A phenylalanine in a loop just beyond the end of a helix marked this site on a bacterial polyketide cyclase, with acidic residues along the helix and arginines in the neighboring loops. The binder was a nanobody, and each variant was compared with the parent, the best design up to that point. The structures and the binding outcomes drawn from them were all computed, and nothing was measured.

Target sequence: MPNVRLEENKQTVLAFYQAAINDKDHDAASKLLDHHYVQHNPRIADGLEGFREFVETLKADFPHLRAEVKRIFAEGDHVIAHVHGVRVPGGPETAIVDIFRLEEGRIAEHWDVMQQVPDEARNQNGMF

Starting nanobody: EVQLVESGGGLVQPGGSLRLSCAASGFTISYFAMSWVRQAPGKGLEWIGRISKSGDTDYNPSLKSLVTISRDNSKNTLYLQMNSLRAEDTATYYCAKELSDFFFDPEERGKLAYWGQGTTVTVSS

The two are predicted to dock like this:
């Protein structure tokens, strides 16, 4: 059923955030990736080797980085997540939108946009 | 935990050569740009050069003919080869790791965030 696939894809992406970002466990996270994984973030190298480098970068420079998924949507073979990234408690915060394409239950492709949460705001609603 | 340990310093005569080592642990050295920096007694910090993730090197123009930076990824180790040493090259030599610019923070781009304890080179007759 289409709705079952959409929910399964969302759960795969949620597990990916936990393994890759919060746990910084390259081996666990790589099991959720397709062998031909394609990266579109210009700061991350392509493929599975690029993903390994990315996780090692987080462990070295951003060991306390946590991702909290605020909203997640699935349509077709794509998942879109609105994510709150926090480098350390009380420290710099990032608003992220990630787009994933899944293929046969594995993450095959990733795009993102990121914006640093500014110090000042013209409204009181926050970015999340 | 990121750690950097320099070694290979010591006394060398003018005109001599020396190779310094920087053993890295807690990270994969080839995933980051790495630099060598020195501080002569009573002087400020002087950047020597860097090696990028891809292996491209860039040097302080005043030191370019004197030094070569390399790395051995299988040993997770950075090297500084120094030749034709002069008394003015007497200094403490440090290796340093650049902070990743993943979040694009202009105030932190290119920052040398992690440093070793240094190794001392004395060039003297």
């Amino acid at each position: 059923m289409p709705n079952v696939r959409l929910e399964e894809n969302k759960q795969t992406v949620l597990a990916f955030y936990q393994a890759a970002i919060n746990d910084k466990d390259h081996d666990a996270a790589s099991k959720l990736l397709d062998h031909h994984y394609v990266q579109h973030n210009p700061r991350i190298a392509d493929g599975l080797e690029g993903f390994r480098e990315f996780v090692e970068t987080l462990k070295a420079d951003f060991p306390h980085l946590r991702a909290e998924v605020k909203r997640i949507f699935a349509e077709g073979d794509h998942v879109i997540a609105h994510v709150h990234g926090v480098r350390v408690p009380g420290g710099p915060e990032t608003a992220i939108v990630d787009i994933f394409r899944l293929e046969e239950g594995r993450i095959a492709e990733h795009w993102d946009v990121m914006q640093q949460v500014p110090d000042e705001a013209r409204n009181q609603n926050g970015m999340f | 935990e990121v750690q950097l340990v320099e070694s290979g310093g010591g006394l060398v005569q003018p005109g001599g050569s020396l190779r310094l080592s920087c053993a890295a642990s807690g990270f994969t050295i080839s995933y980051f740009a790495m630099s060598w920096v020195r501080q002569a007694p009573g002087k400020g910090l002087e950047w020597i050069g860097r090696i990028s993730k891809s292996g491209d090197t860039d040097y302080n123009p005043s030191l370019k003919s004197l030094v070569t930076i390399s790395r051995d990824n299988s040993k997770n180790t950075l090297y500084l080869q120094m030749n034709s040493l002069r008394a003015e090259d007497t200094a403490t030599y440090y290796c340093a790791k650049e902070l990743s610019d993943f979040f694009f923070d202009p105030e932190e781009r290119g920052k040398l965030a992690y440093w070793g304890q240094g190794t001392t080179v004395t060039v003297s007759s």

Residues are numbered sequentially along each chain, without an antibody scheme. In the starting model, the nanobody's CDR1 lay along the helix, and K53 in CDR2 paired with target E53. In CDR3, K97 paired with target D61 and D105 with target R87, while F103 rested against the target's loop phenylalanine, F62.

The first round made the substitution E98Q in CDR3, which was predicted to be deleterious. Glutamate and glutamine both only grazed target D61, so the contacts did not explain the cost of removing the charge.

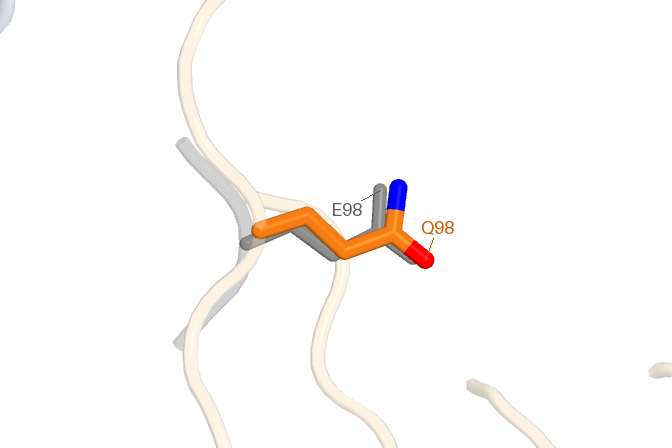
The E98Q site, with no target residue near enough to draw; close-ups show the old side chain in gray, the new in orange and target residues in blue. The close-ups each come from a single predicted structure, whose polar contacts are dashed; only those that persist from model to model count as bonds in the text.

With S100L in CDR3, predicted affinity was lower. Leucine kept the serine's backbone hydrogen bond to target D61 and added packing against target T57, D61 and F62. Other contacts appeared too, including a salt bridge from binder E108 to target R87. The gains may have been offset by the difficulty of housing a larger side chain.

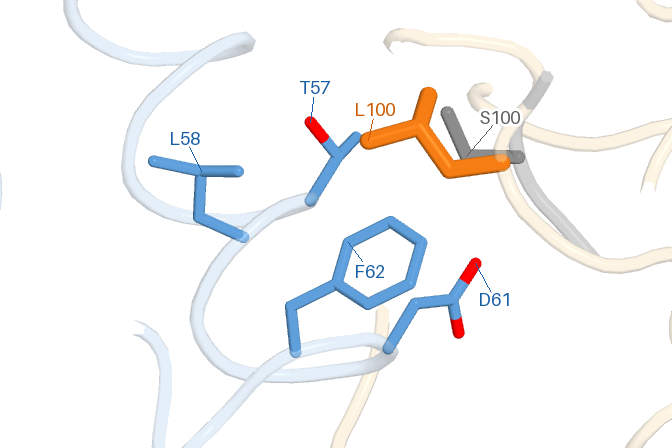
S100L beside target T57, L58, D61 and F62.

F103L, further along CDR3, came out behind in the prediction. The phenylalanine had lain against target F62, L65, R87 and T94, whereas leucine reached only F62. Although binder F102 picked up target L58, the smaller aliphatic group apparently could not cover the surface spanned by the ring.

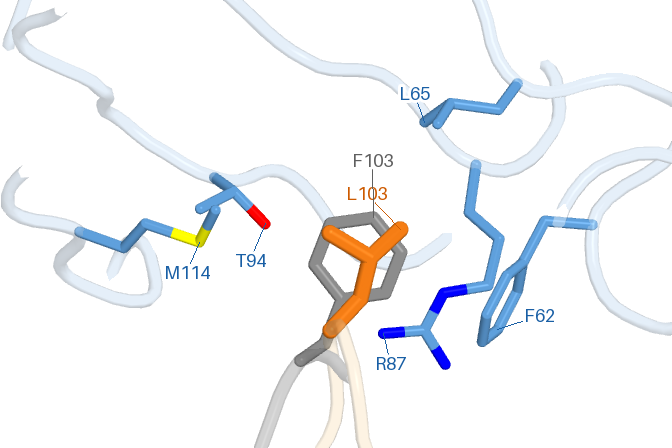
F103L among target F62, L65, R87, T94 and M114.

Round four combined F32R in CDR1 with F103V, and was predicted to impair binding severely. In the parent, F32 had covered target T57 and A60, but the variant could not be placed reliably on the target. Either the new charge or the loss of either ring could have contributed.

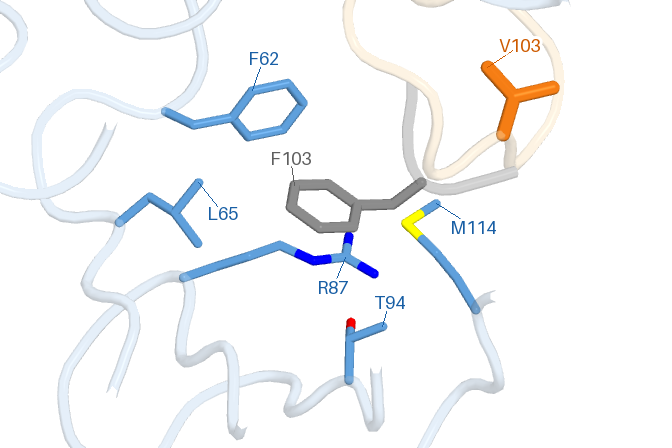
F103V, laid onto the parent's pose, with target F62, L65, R87, T94 and M114.

F102I in CDR3 was predicted to be beneficial. Phenylalanine had touched target I44, F54 and M114; isoleucine kept F54 and exchanged the others for T57 and F62. Nearby, binder L99 gained target F62, binder F104 gained target P42, and F103 formed a backbone hydrogen bond to target Q116. The compact, branched side chain may have let the whole loop settle more closely. This variant became the parent.

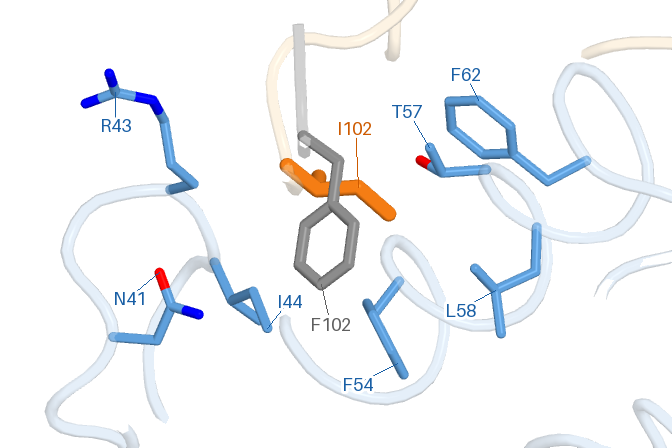
F102I with target N41, R43, I44, F54, T57, L58 and F62.

The next round paired L99Y and Y114H, both in CDR3, and predicted affinity was lower. Tyrosine at 99 retained the leucine's contact with target D61 but gave up F62. Histidine at 114 lost the hydrogen bond to the backbone of target A60, and binder E108 lost a salt bridge to target R87. The cost could not be assigned to either substitution alone.

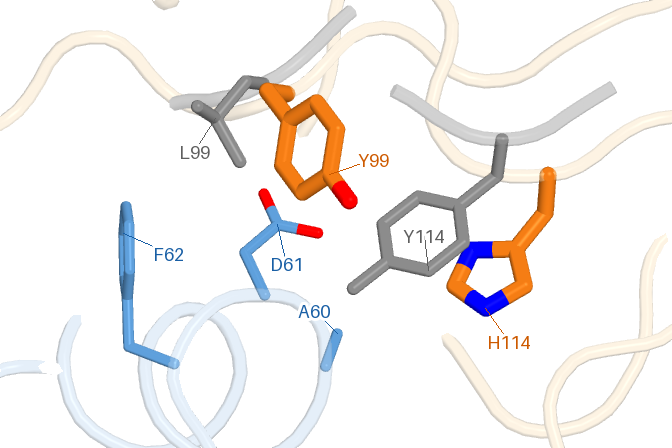
L99Y and Y114H near target A60, D61 and F62.

F103K was predicted to be strongly deleterious. No dependable arrangement of the complex emerged. Lysine probably suited this position poorly because it replaced a flat nonpolar face with a flexible chain and would have brought positive charge close to target R87.

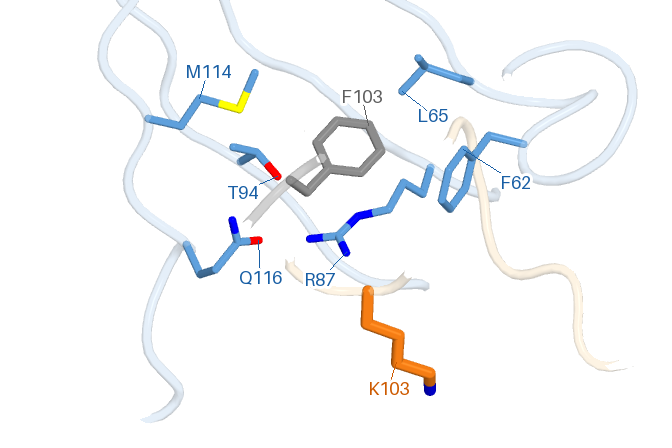
F103K, laid onto the parent's pose, with target F62, L65, R87, T94, M114 and Q116.

F103S together with Y114H came out behind in the prediction. Serine only brushed target R43, F62 and R87, and histidine again lacked the hydrogen bond to target A60. Binder D101 lost its hold on target R43, while binder F104 shifted from target P42 to T94, M114 and Q116. That neighboring ring may have partly made up for the missing one.

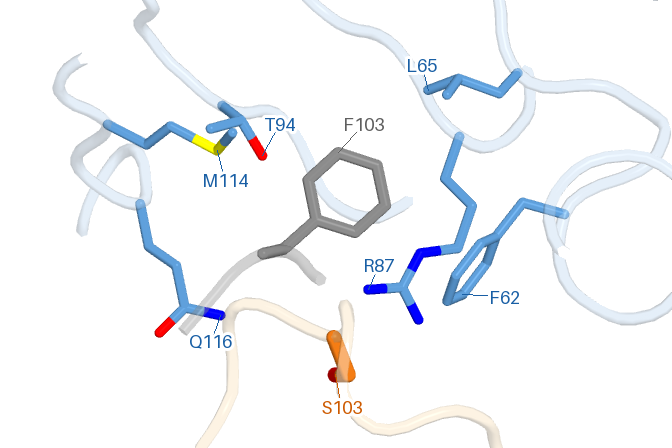
F103S with target F62, L65, R87, T94, M114 and Q116.

In round nine, K53T in CDR2 gave a far lower predicted affinity. The lysine had formed a salt bridge with target E53, and without it the nanobody's placement became uncertain. Threonine is short and uncharged, so the result suggested that this charge pair helped to fix the binder on the helix.

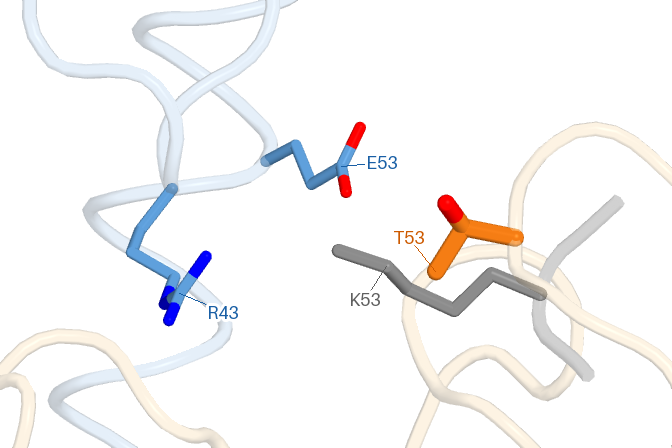
Binder K53T with target R43 and E53.

The CDR3 pair I102M and Y114F was predicted to impair binding. Methionine still met target F54 and T57 but no longer F62. Phenylalanine at 114, lacking the tyrosine hydroxyl, lost the hydrogen bond to the backbone of target A60 and made no lasting contact. Either loss could have mattered.

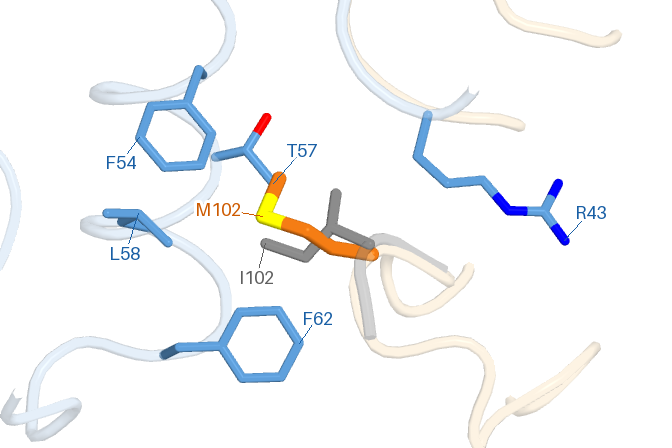
I102M with target R43, F54, T57, L58 and F62.

Y31H in CDR1, combined with E98P in CDR3, came out far behind in the prediction. Y31 had hydrogen-bonded to target E49 and lain against E53 and E56, whereas binder E98 had scarcely reached the target. Proline may have distorted CDR3, but the model was too uncertain to interpret, and neither substitution was tried alone.

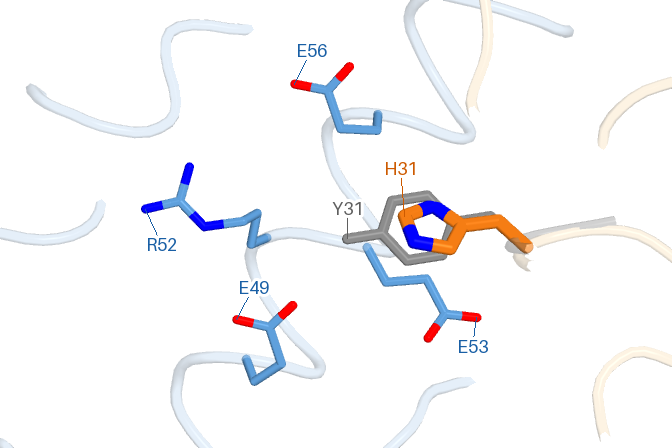
Y31H, laid onto the parent's pose, with target E49, R52, E53 and E56.

Round twelve joined S100L to F104Y in CDR3, a combination predicted to be deleterious. Leucine kept the backbone hydrogen bond and spread over target F54, T57, L58 and D61. Tyrosine gained a hydrogen bond to target R43 but left P42. Binder E1, V2 and F27 made new helix contacts, while the K53 salt bridge and some packing by Y31 and F32 disappeared. The nanobody seemed to have shifted, perhaps to accommodate the added bulk.

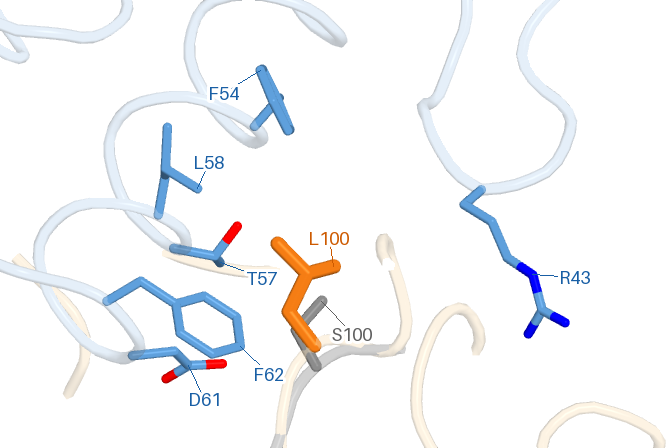
S100L with target R43, F54, T57, L58, D61 and F62.

For Y31N in CDR1, predicted affinity was lower. Asparagine touched and hydrogen-bonded to target E53, but lacked the tyrosine's reach to E49 and E56. Among other rearrangements, binder K53 lost its salt bridge and F32 left target A60. New packing by binder S100 and I102 evidently did not compensate.

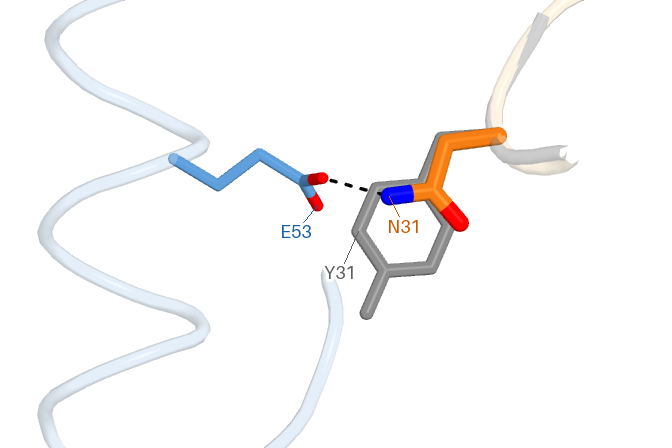
Y31N beside target E53, with the parent laid onto the variant's pose.

S100I was predicted to impair binding greatly. Serine had supported a backbone hydrogen bond to target D61, whereas the variant yielded no trustworthy pose. Taken with the leucine variants, this suggested a position with little spare room, where branching next to the backbone was especially awkward.

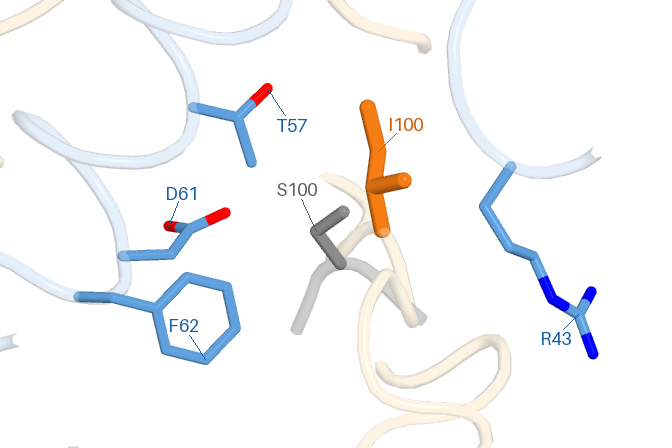
S100I with target R43, T57, D61 and F62.

Round fifteen made two CDR1 substitutions, I29L and F32H, and came out ahead in the prediction. Neither residue at 29 made a persistent target contact, and histidine at 32 kept target T57 while giving up A60. These contacts did not account for the gain. Altered packing within CDR1 or a more polar ring beside the acidic helix might have helped. Both substitutions joined F102I in the parent.

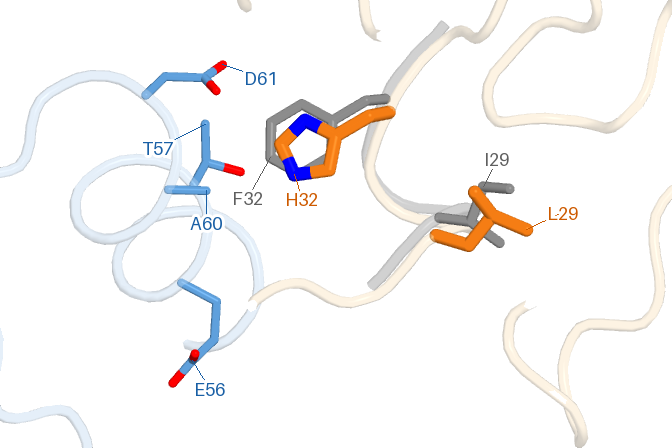
F32H and I29L with target E56, T57, A60 and D61.

With F103E, predicted affinity was much lower, and the complex could not be modelled with confidence. Glutamate might in principle have paired with target R87, but it offered no counterpart to the ring's packing against target F62, L65 and T94. Charges of both signs had now fared badly here, consistent with a need for a broad nonpolar surface.

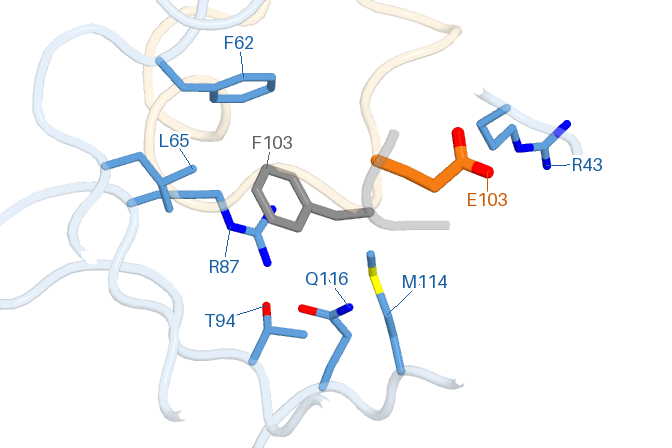
F103E, laid onto the parent's pose, with target R43, F62, L65, R87, T94, M114 and Q116.

F104G in CDR3 was predicted to improve binding. The phenylalanine had rested on target P42 and R43, whereas glycine hardly reached R43. Elsewhere, however, binder T28 gained a hydrogen bond to target E56, and binder I102 and E108 gained packing on target T57 and F62, respectively. Removing the ring, or freeing the backbone, may have allowed a better fit across the site. The substitution was carried forward.

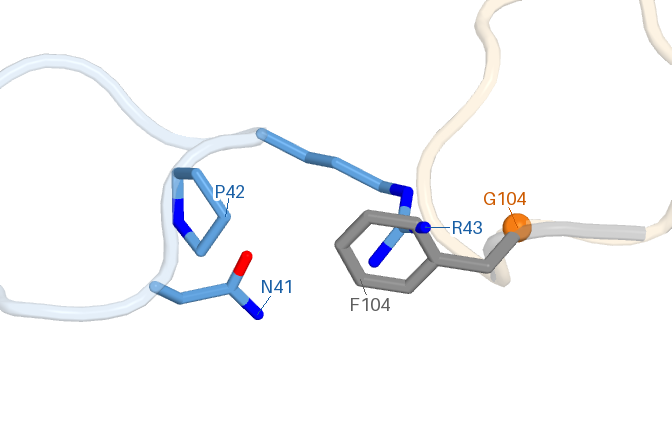
F104G beside target N41, P42 and R43.

S52D in CDR2 was predicted to be neutral. Neither serine nor aspartate engaged the target consistently, which probably explained the tolerance for an added charge. The parent was retained.

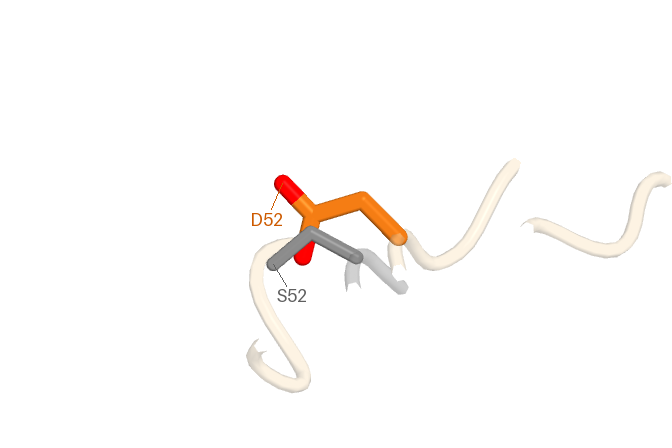
The S52D site, with no target residue near enough to draw.

The best design overall carried I29L, F32H, F102I and F104G. Its interface was confidently modelled, and its predicted affinity was far higher than that of the starting nanobody.

Final nanobody: EVQLVESGGGLVQPGGSLRLSCAASGFTLSYHAMSWVRQAPGKGLEWIGRISKSGDTDYNPSLKSLVTISRDNSKNTLYLQMNSLRAEDTATYYCAKELSDIFGDPEERGKLAYWGQGTTVTVSS

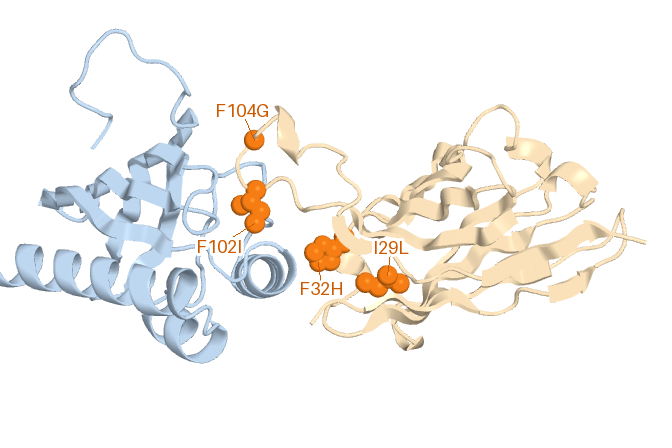
The whole final complex, with the target pale blue, the binder pale orange and the side chains that differ from the start as orange spheres.

The predictions favored a binder that gathered nonpolar CDR3 side chains around target F62. The clearest preference was for phenylalanine at 103, spanning target F62, L65, R87 and T94; every variant with a smaller or charged residue there fell behind. Isoleucine was preferred to phenylalanine at 102, and leucine at 99 completed the cluster. Beside these residues, small side chains were favored: serine at 100, hydrogen-bonded to target D61, and glycine at 104.

Around this center, the favored design matched the target's charges, with binder K53 against target E53, K97 against target D61, and D105 and E108 against target R87. Of these binder residues, only K53 was tested by substitution. Tyrosine at 31 lay along the helix, and tyrosine at 114 reached the backbone of target A60, although it was only ever replaced alongside another change. Leucine at 29 and histidine at 32 were supported as a pair. The predictions argued against charge or lost bulk at 103, large aliphatic residues at 100, shorter side chains at 31 and 53, and, for reasons the contacts left open, replacing E98. Extra contacts at a substituted position were a poor guide on their own, and the predictions appeared to favor side chains that let the nonpolar cluster and the surrounding salt bridges form together.